Reshaping an antibody against a HicB family protein

The target was a HicB family protein from Eubacteriales: MKNNYTYPAKIKRTVEEIVLEFVDFPNVIAIANSEEGLIEIAQEALALSILDCMDQGKEPPSASVVEEGAVYVHVWLPYYKNMAKEVYVKKTVTIPQWLDILAKENNVNFSACLVKGIKEELGI

The starting antibody Fv, numbered sequentially along each chain, was: VH: EVQLVESGGGLVQPGGSLRLSCAASGFTFRRSWMHWVRQAPGKGLEWVARILPKRGYTRYADSVKGRFTISADTSKNTAYLQMNSLRAEDTAVYYCAKGDYANALSGLEVWGQGTLVTVSS VL: DIQMTQSPSSLSASVGDRVTITCRASQDVSLFGKNALAWYQQKPGKAPKLLIYWGSNLQSGVPSRFSGSGSGTDFTLTISSLQPEDFATYYCQQTATVPWTFGQGTKVEIK

A model of the two together, with the target as the first chain:
Amino acid sequence: MKNNYTYPAKIKRTVEEIVLEFVDFPNVIAIANSEEGLIEIAQEALALSILDCMDQGKEPPSASVVEEGAVYVHVWLPYYKNMAKEVYVKKTVTIPQWLDILAKENNVNFSACLVKGIKEELGI
Amino acid sequence: EVQLVESGGGLVQPGGSLRLSCAASGFTFRRSWMHWVRQAPGKGLEWVARILPKRGYTRYADSVKGRFTISADTSKNTAYLQMNSLRAEDTAVYYCAKGDYANALSGLEVWGQGTLVTVSS
Amino acid sequence: DIQMTQSPSSLSASVGDRVTITCRASQDVSLFGKNALAWYQQKPGKAPKLLIYWGSNLQSGVPSRFSGSGSGTDFTLTISSLQPEDFATYYCQQTATVPWTFGQGTKVEIK
């Protein structure tokens, strides 16, 4: 089983959004409001499609060769293997009392803030 | 089971505000396109707004731009529609609906039951 | 904005009839050679149900008597043999550009 996959994609810009399709996965369409974030969405969509093929016992299609106008999207599949089953774990943490009081008074979601903070620290 | 449940509809005076909620379950909320679509009594469907919760990407119909705000709370698997400066023509059943992340332009595959908003004196 | 016009507004038919509903877009709704056009069924008091996407792709769980055809600006939903559960209002929708827009609907009634 391969871990690395690269497929050609085409991009079309409309007035309101950027749309990406994979030549070899015609039902896979990614959209973004701007160029920022489009490739991440495309990588996740591609990885989900490859994993779906494998769950059905099928090989993903061979990558086409596109001479011009293609963006090549690469995925390292192990990174994406747990993407469809996001699993949450409990962590016990301590915070300053003044912050706890303010957070509770403002209905802050501690779990969401912790996840955001960790992602920022990791640059993801 | 994929499910969307709307709430927060009711009677409100013109110029008033309401916040609708759409509680989602049975799918990865963060990686789904969430939409609001409304239907005035006896009329057709009108797309209102969408959001991608993962990225916060939003778009609005011109009829609601500047008055309505779509948002999402991924920790609660809930999308919201904040409706301000309500007008009589905003009277409708408001549906939330889900589009696919990996097949983004395939339409709205799952719909909630709708919640009625009535704007009247 | 892309305006979607359906025809007819209503029709009466009998069980077993072939029913055809048309939808015209004010602009071409193709992207990457695919038609960004969906069809929905709505029964009274219920939410719409997706039938067809990409102009002709049947949504999972939708009976094969439903089919979509057409390209560019002109599209057709066909029900090959109308069943009792098919009496409903049908909407087309373009998904090519924001704002997404629906046709005004076609009501299919029992004769």

All structures and binding outcomes here were computed, and none was measured.

The first candidate combined heavy Y101G, heavy N103Y and light N57G. Heavy Tyr101 had rested against target Ile41 and hydrogen-bonded to Glu44. Heavy Asn103 had bonded to the backbone of target Asn27, a residue light Asn57 only grazed. The predicted effect was strongly negative. Heavy Tyr103 met target Asn27 and Val28, but neither glycine made substantial contact. Losing the ring against the target's helix probably hurt, although no swap was isolated.

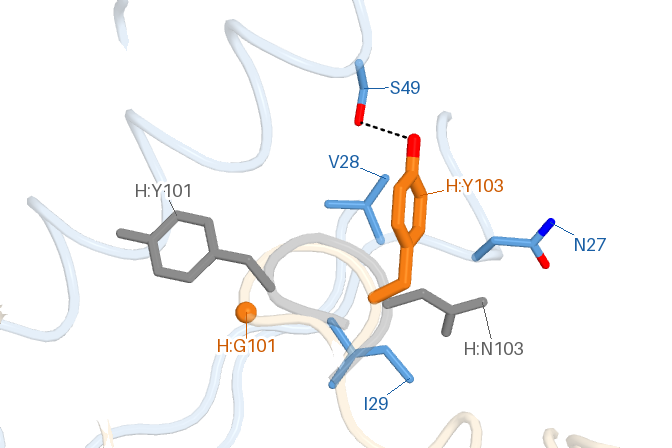
Heavy N103Y and Y101G near target Asn27, Val28 and Ile29, with old side chains gray, new ones orange and target residues blue. Each close-up shows one of several predicted models, with close polar atoms joined by dashes; the description keeps to bonds found in a majority of the models.

Heavy A102V changed an alanine that touched target Ala45 and shared a backbone hydrogen bond with Ile29. This candidate was predicted to bind more tightly and became the current lead. Valine kept both contacts and added target Val28 and Leu48, suggesting that it filled a hydrophobic space more completely.

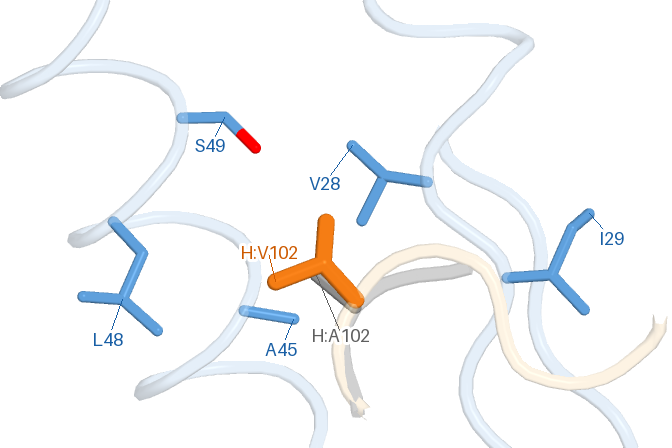
Heavy A102V among target Val28, Ile29, Ala45 and Leu48.

Next came heavy L52V, Y57M and R59N. The leucine had brushed target Ile41, the tyrosine had covered Ala32 and Asn33, and the arginine had formed a salt bridge with Glu16. The combination scored below the current lead. Valine lost touch, methionine kept the tyrosine's neighbors, and asparagine bonded to target Asn33 instead of Glu16. Any of these could have contributed.

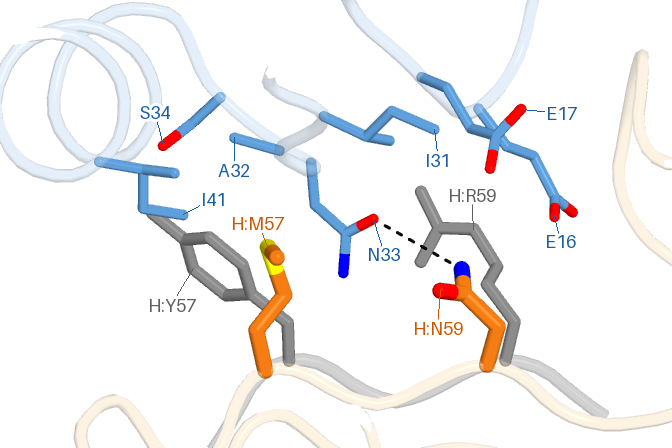
Heavy Y57M and R59N beside target Glu16, Ala32 and Asn33.

Heavy E109D shortened a glutamate with no lasting target contact. Predicted binding hardly moved, and the swap was dropped. Aspartate also stayed clear of the target, which probably explained the tie.

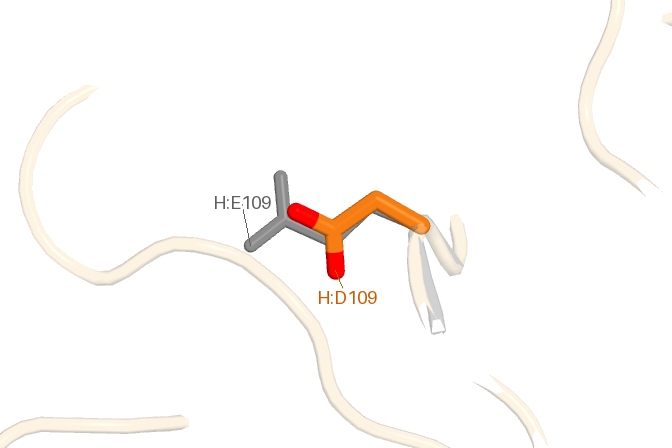
Heavy E109D, with no target residue close enough to draw.

Heavy Y57I replaced the ring lying on target Ala32 and Asn33. The result was a poorer predicted binder, so tyrosine stayed. Isoleucine touched the same pair, leaving no clear explanation, though a branched, wholly nonpolar side chain may have suited that asparagine poorly.

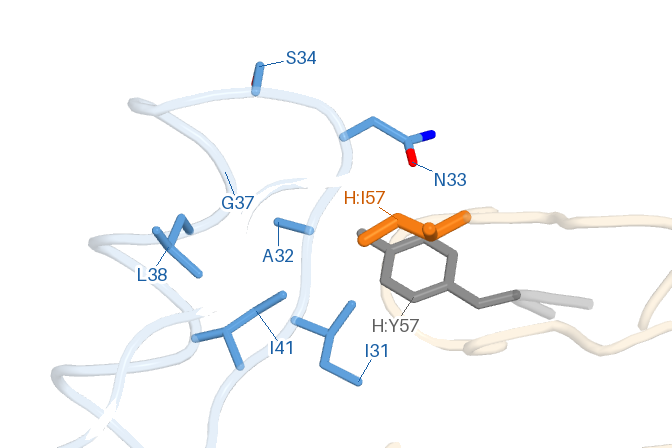
Heavy Y57I beside target Ala32 and Asn33.

Another candidate joined heavy R31L, Y57Q and Y101F. The arginine had grazed target Glu44, heavy Tyr57 had contacted target Ala32 and Asn33, and heavy Tyr101 had engaged target Ile41 and Glu44. The trio was computed to be favorable and was carried forward. Leucine settled against target Glu44, and glutamine added a hydrogen bond to Asn33's backbone. Phenylalanine gave up the bond to target Glu44 but extended its contacts to Ala45 and Leu48. Better helix packing and the new bond were both plausible contributors.

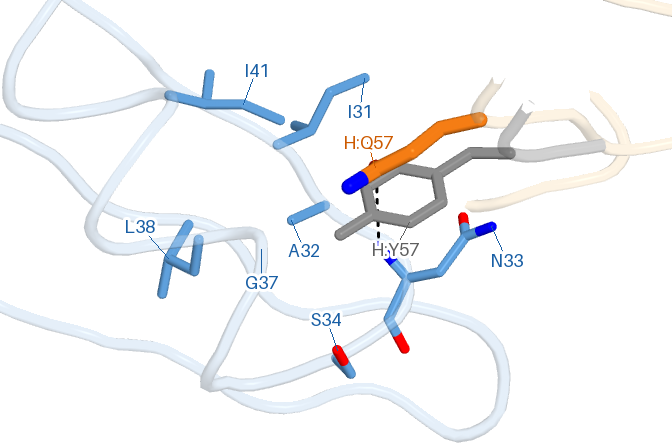
Heavy Y57Q near target Ala32, Asn33 and Ser34.

Heavy R55Y exchanged an arginine that leaned on target Ile41 and paired with Glu40's charge. It scored above the current lead and took its place. Tyrosine stayed against both residues while hydrogen-bonding to target Glu44 and the backbone of Glu40. A ring with a polar tip apparently suited this partly greasy, partly acidic helix better than a flexible positive charge.

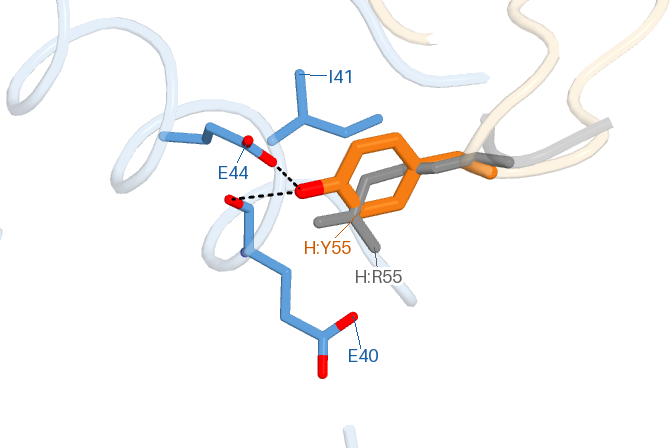
Heavy R55Y against target Glu40, Ile41 and Glu44.

Heavy W33Y, L52N and A104P followed. The tryptophan and alanine had touched target Ile31, the leucine had touched Ile41, and the alanine's backbone had bonded to Ile29. The predicted effect was neutral, and none was kept. Tyrosine and asparagine made only glancing contact, while proline lost the backbone bond but lay against target Ile29 and Ile31. Gains elsewhere, including heavy Leu31 reaching target Leu48, may have compensated.

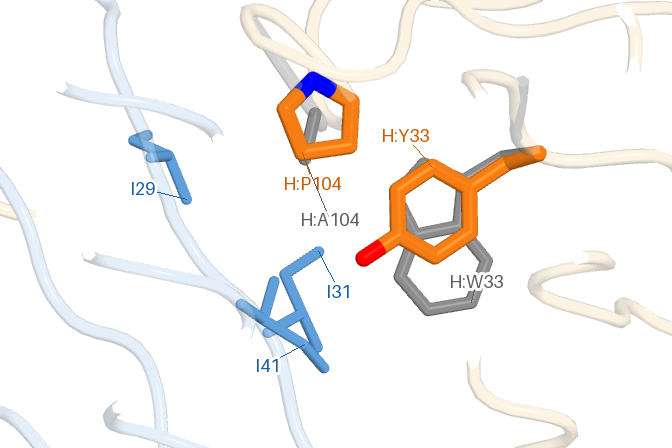
Heavy A104P and W33Y near target Ile29, Ile31 and Ile41.

Heavy A104P was then made alone, again replacing the alanine bonded to target Ile29. It scored about level with the current lead, which stood. Proline, lacking an amide hydrogen, could not donate a backbone bond, but its ring's contact with target Ile29 perhaps offset that.

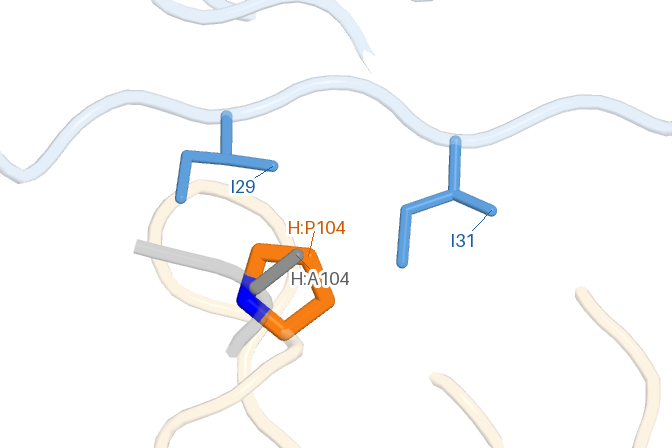
Heavy A104P beside target Ile29 and Ile31.

The next candidate carried heavy L31R, heavy Y55R and light T97S. The leucine had touched target Glu44, the tyrosine had bonded to Glu40 and Glu44, and the threonine had skimmed Thr14 and Val15. It was predicted to bind more weakly and was set aside. The arginines formed salt bridges with target Glu44 and Glu40, while serine grazed Glu17. Given the earlier single swap, losing heavy Tyr55 was the likeliest cost.

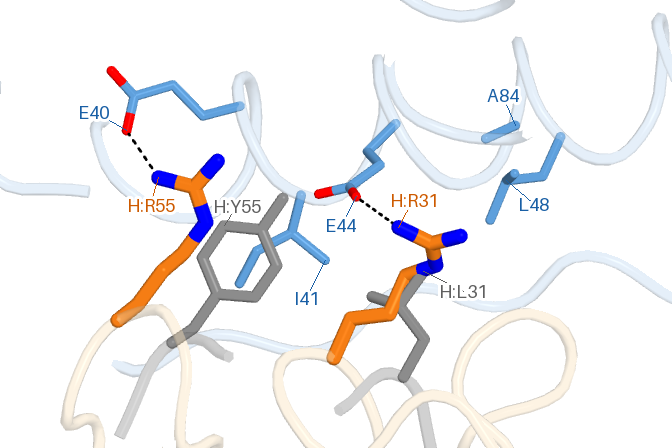
Heavy Y55R and L31R near target Glu40, Glu44 and Leu48.

Heavy L31Q, Y55W and L105F altered those same two neighbors of target Glu44, plus a leucine resting on Ile29 and Ile31. This candidate scored far below the current lead. Glutamine bonded to target Glu44 and phenylalanine reached Val19, but tryptophan made none of the tyrosine's hydrogen bonds. That loss, or the added bulk, may have been responsible.

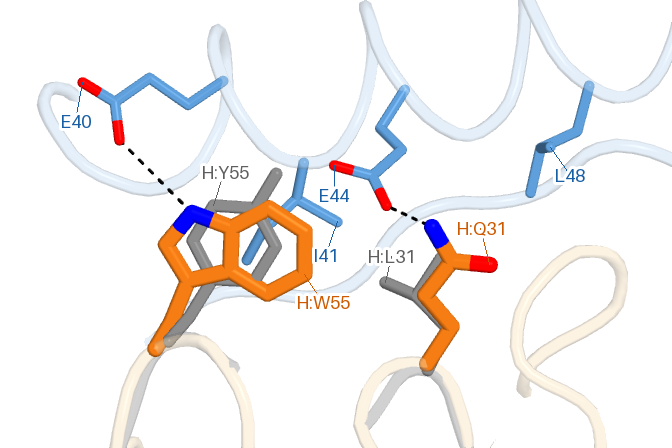
Heavy Y55W and L31Q beside target Glu40, Ile41 and Glu44.

Heavy L31M, R50S and L52M replaced residues contacting target Glu44, Glu17 and Ile41, respectively. The set was computed to be highly unfavorable and was discarded. Heavy Met31 still touched target Glu44, but the other two positions disengaged. Losing heavy Arg50's salt bridge was a plausible cause, even though heavy Arg59 took over the pairing with target Glu17.

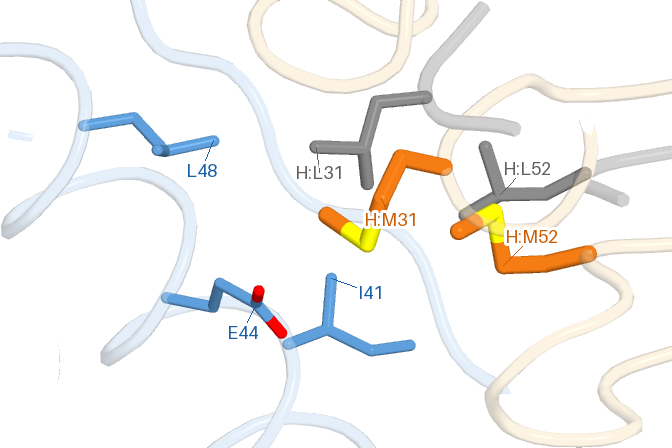
Heavy L31M and L52M near target Ile41, Glu44 and Leu48.

Light T97E put a charge where threonine had skimmed target Thr14 and Val15. Predicted binding was essentially unchanged, so threonine remained. Glutamate merely brushed target Glu17, suggesting a peripheral position.

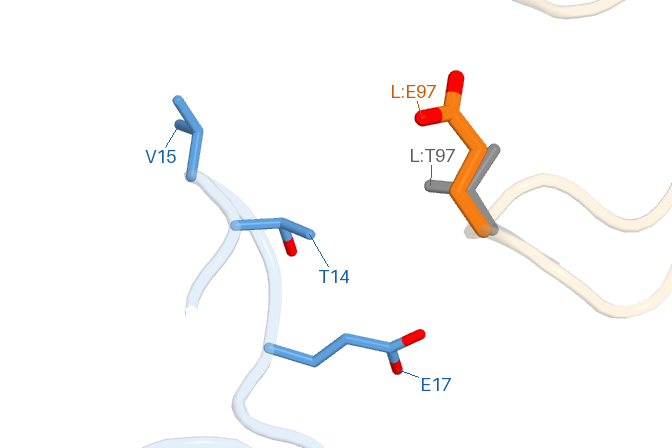
Light T97E near target Thr14, Val15 and Glu17.

Heavy R59H changed an arginine that bonded to target Glu16's backbone and touched Asn33. The candidate was a comparable predicted binder and was not adopted. Histidine bonded to target Asn33 instead, apparently an even trade.

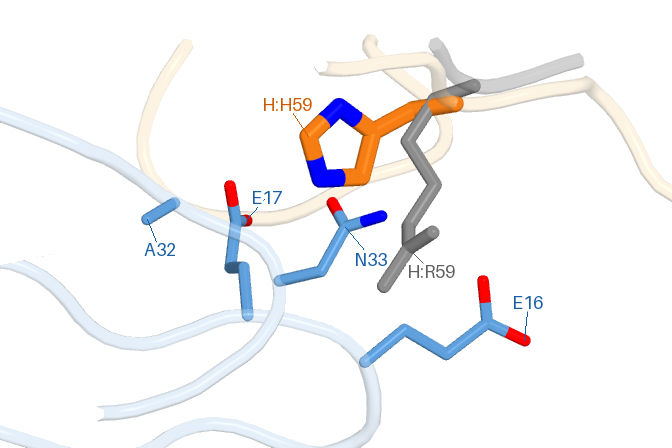
Heavy R59H beside target Glu16, Glu17 and Asn33.

Then came heavy K54Q, heavy A104G and light L31F. The lysine had formed a salt bridge with target Glu44, the alanine had engaged Ile29 and Ile31, and the leucine had touched Lys12. The predicted effect was negligible, and the current lead stayed. Glutamine scarcely reached target Glu44, glycine kept the backbone bond, and phenylalanine moved onto Ile29. A new salt bridge from heavy Arg30 to target Glu44 may have replaced the lysine's.

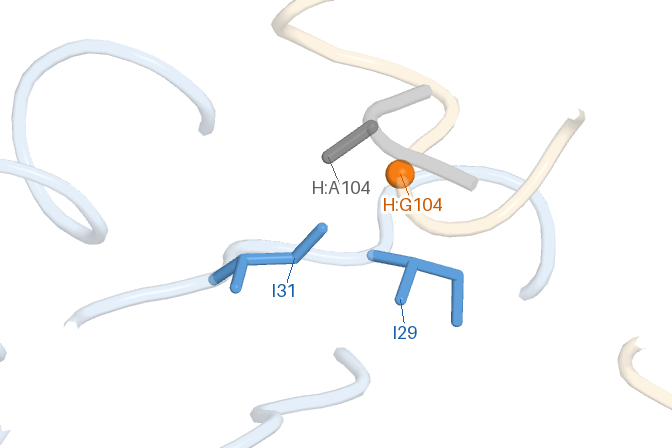
Heavy A104G beside target Ile29 and Ile31.

The best design overall carried heavy R31L, R55Y, Y57Q, Y101F and A102V. It had a confidently modelled interface and was predicted to bind far more tightly than the start.

Its sequence was: VH: EVQLVESGGGLVQPGGSLRLSCAASGFTFRLSWMHWVRQAPGKGLEWVARILPKYGQTRYADSVKGRFTISADTSKNTAYLQMNSLRAEDTAVYYCAKGDFVNALSGLEVWGQGTLVTVSS VL: DIQMTQSPSSLSASVGDRVTITCRASQDVSLFGKNALAWYQQKPGKAPKLLIYWGSNLQSGVPSRFSGSGSGTDFTLTISSLQPEDFATYYCQQTATVPWTFGQGTKVEIK

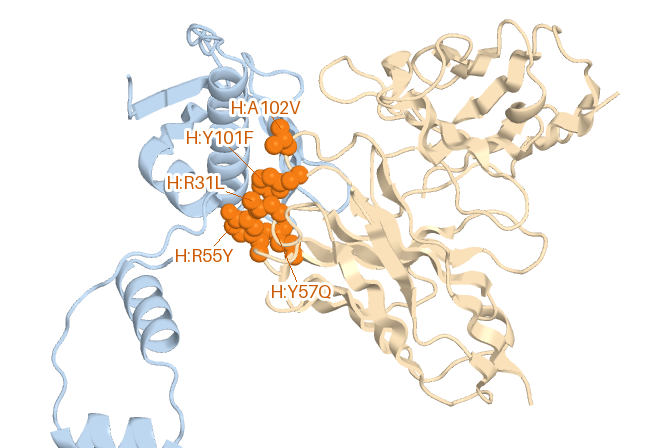
The final complex, with the target pale blue, the binder pale orange and changed side chains as orange spheres.

What did this target want? The predictions favored close packing along its helix from Glu40 to Leu48 and its strand around Ile29. The clearest evidence supported a compact hydrophobic valine at heavy 102 and a hydrogen-bonding tyrosine at heavy 55. Aromatic Phe101, nonpolar Leu31 and polar Gln57 on the heavy chain were favored as a group, while light Phe32 covered the strands around target Ile11 and Leu20 but was never varied. Heavy 59, 104 and 109 and light 97 tolerated change. The predictions argued against arginine at heavy 55 and isoleucine at heavy 57 and, less certainly because other swaps came along, against tryptophan at heavy 55, removing the ring at heavy 101, or giving up heavy Arg50's positive charge.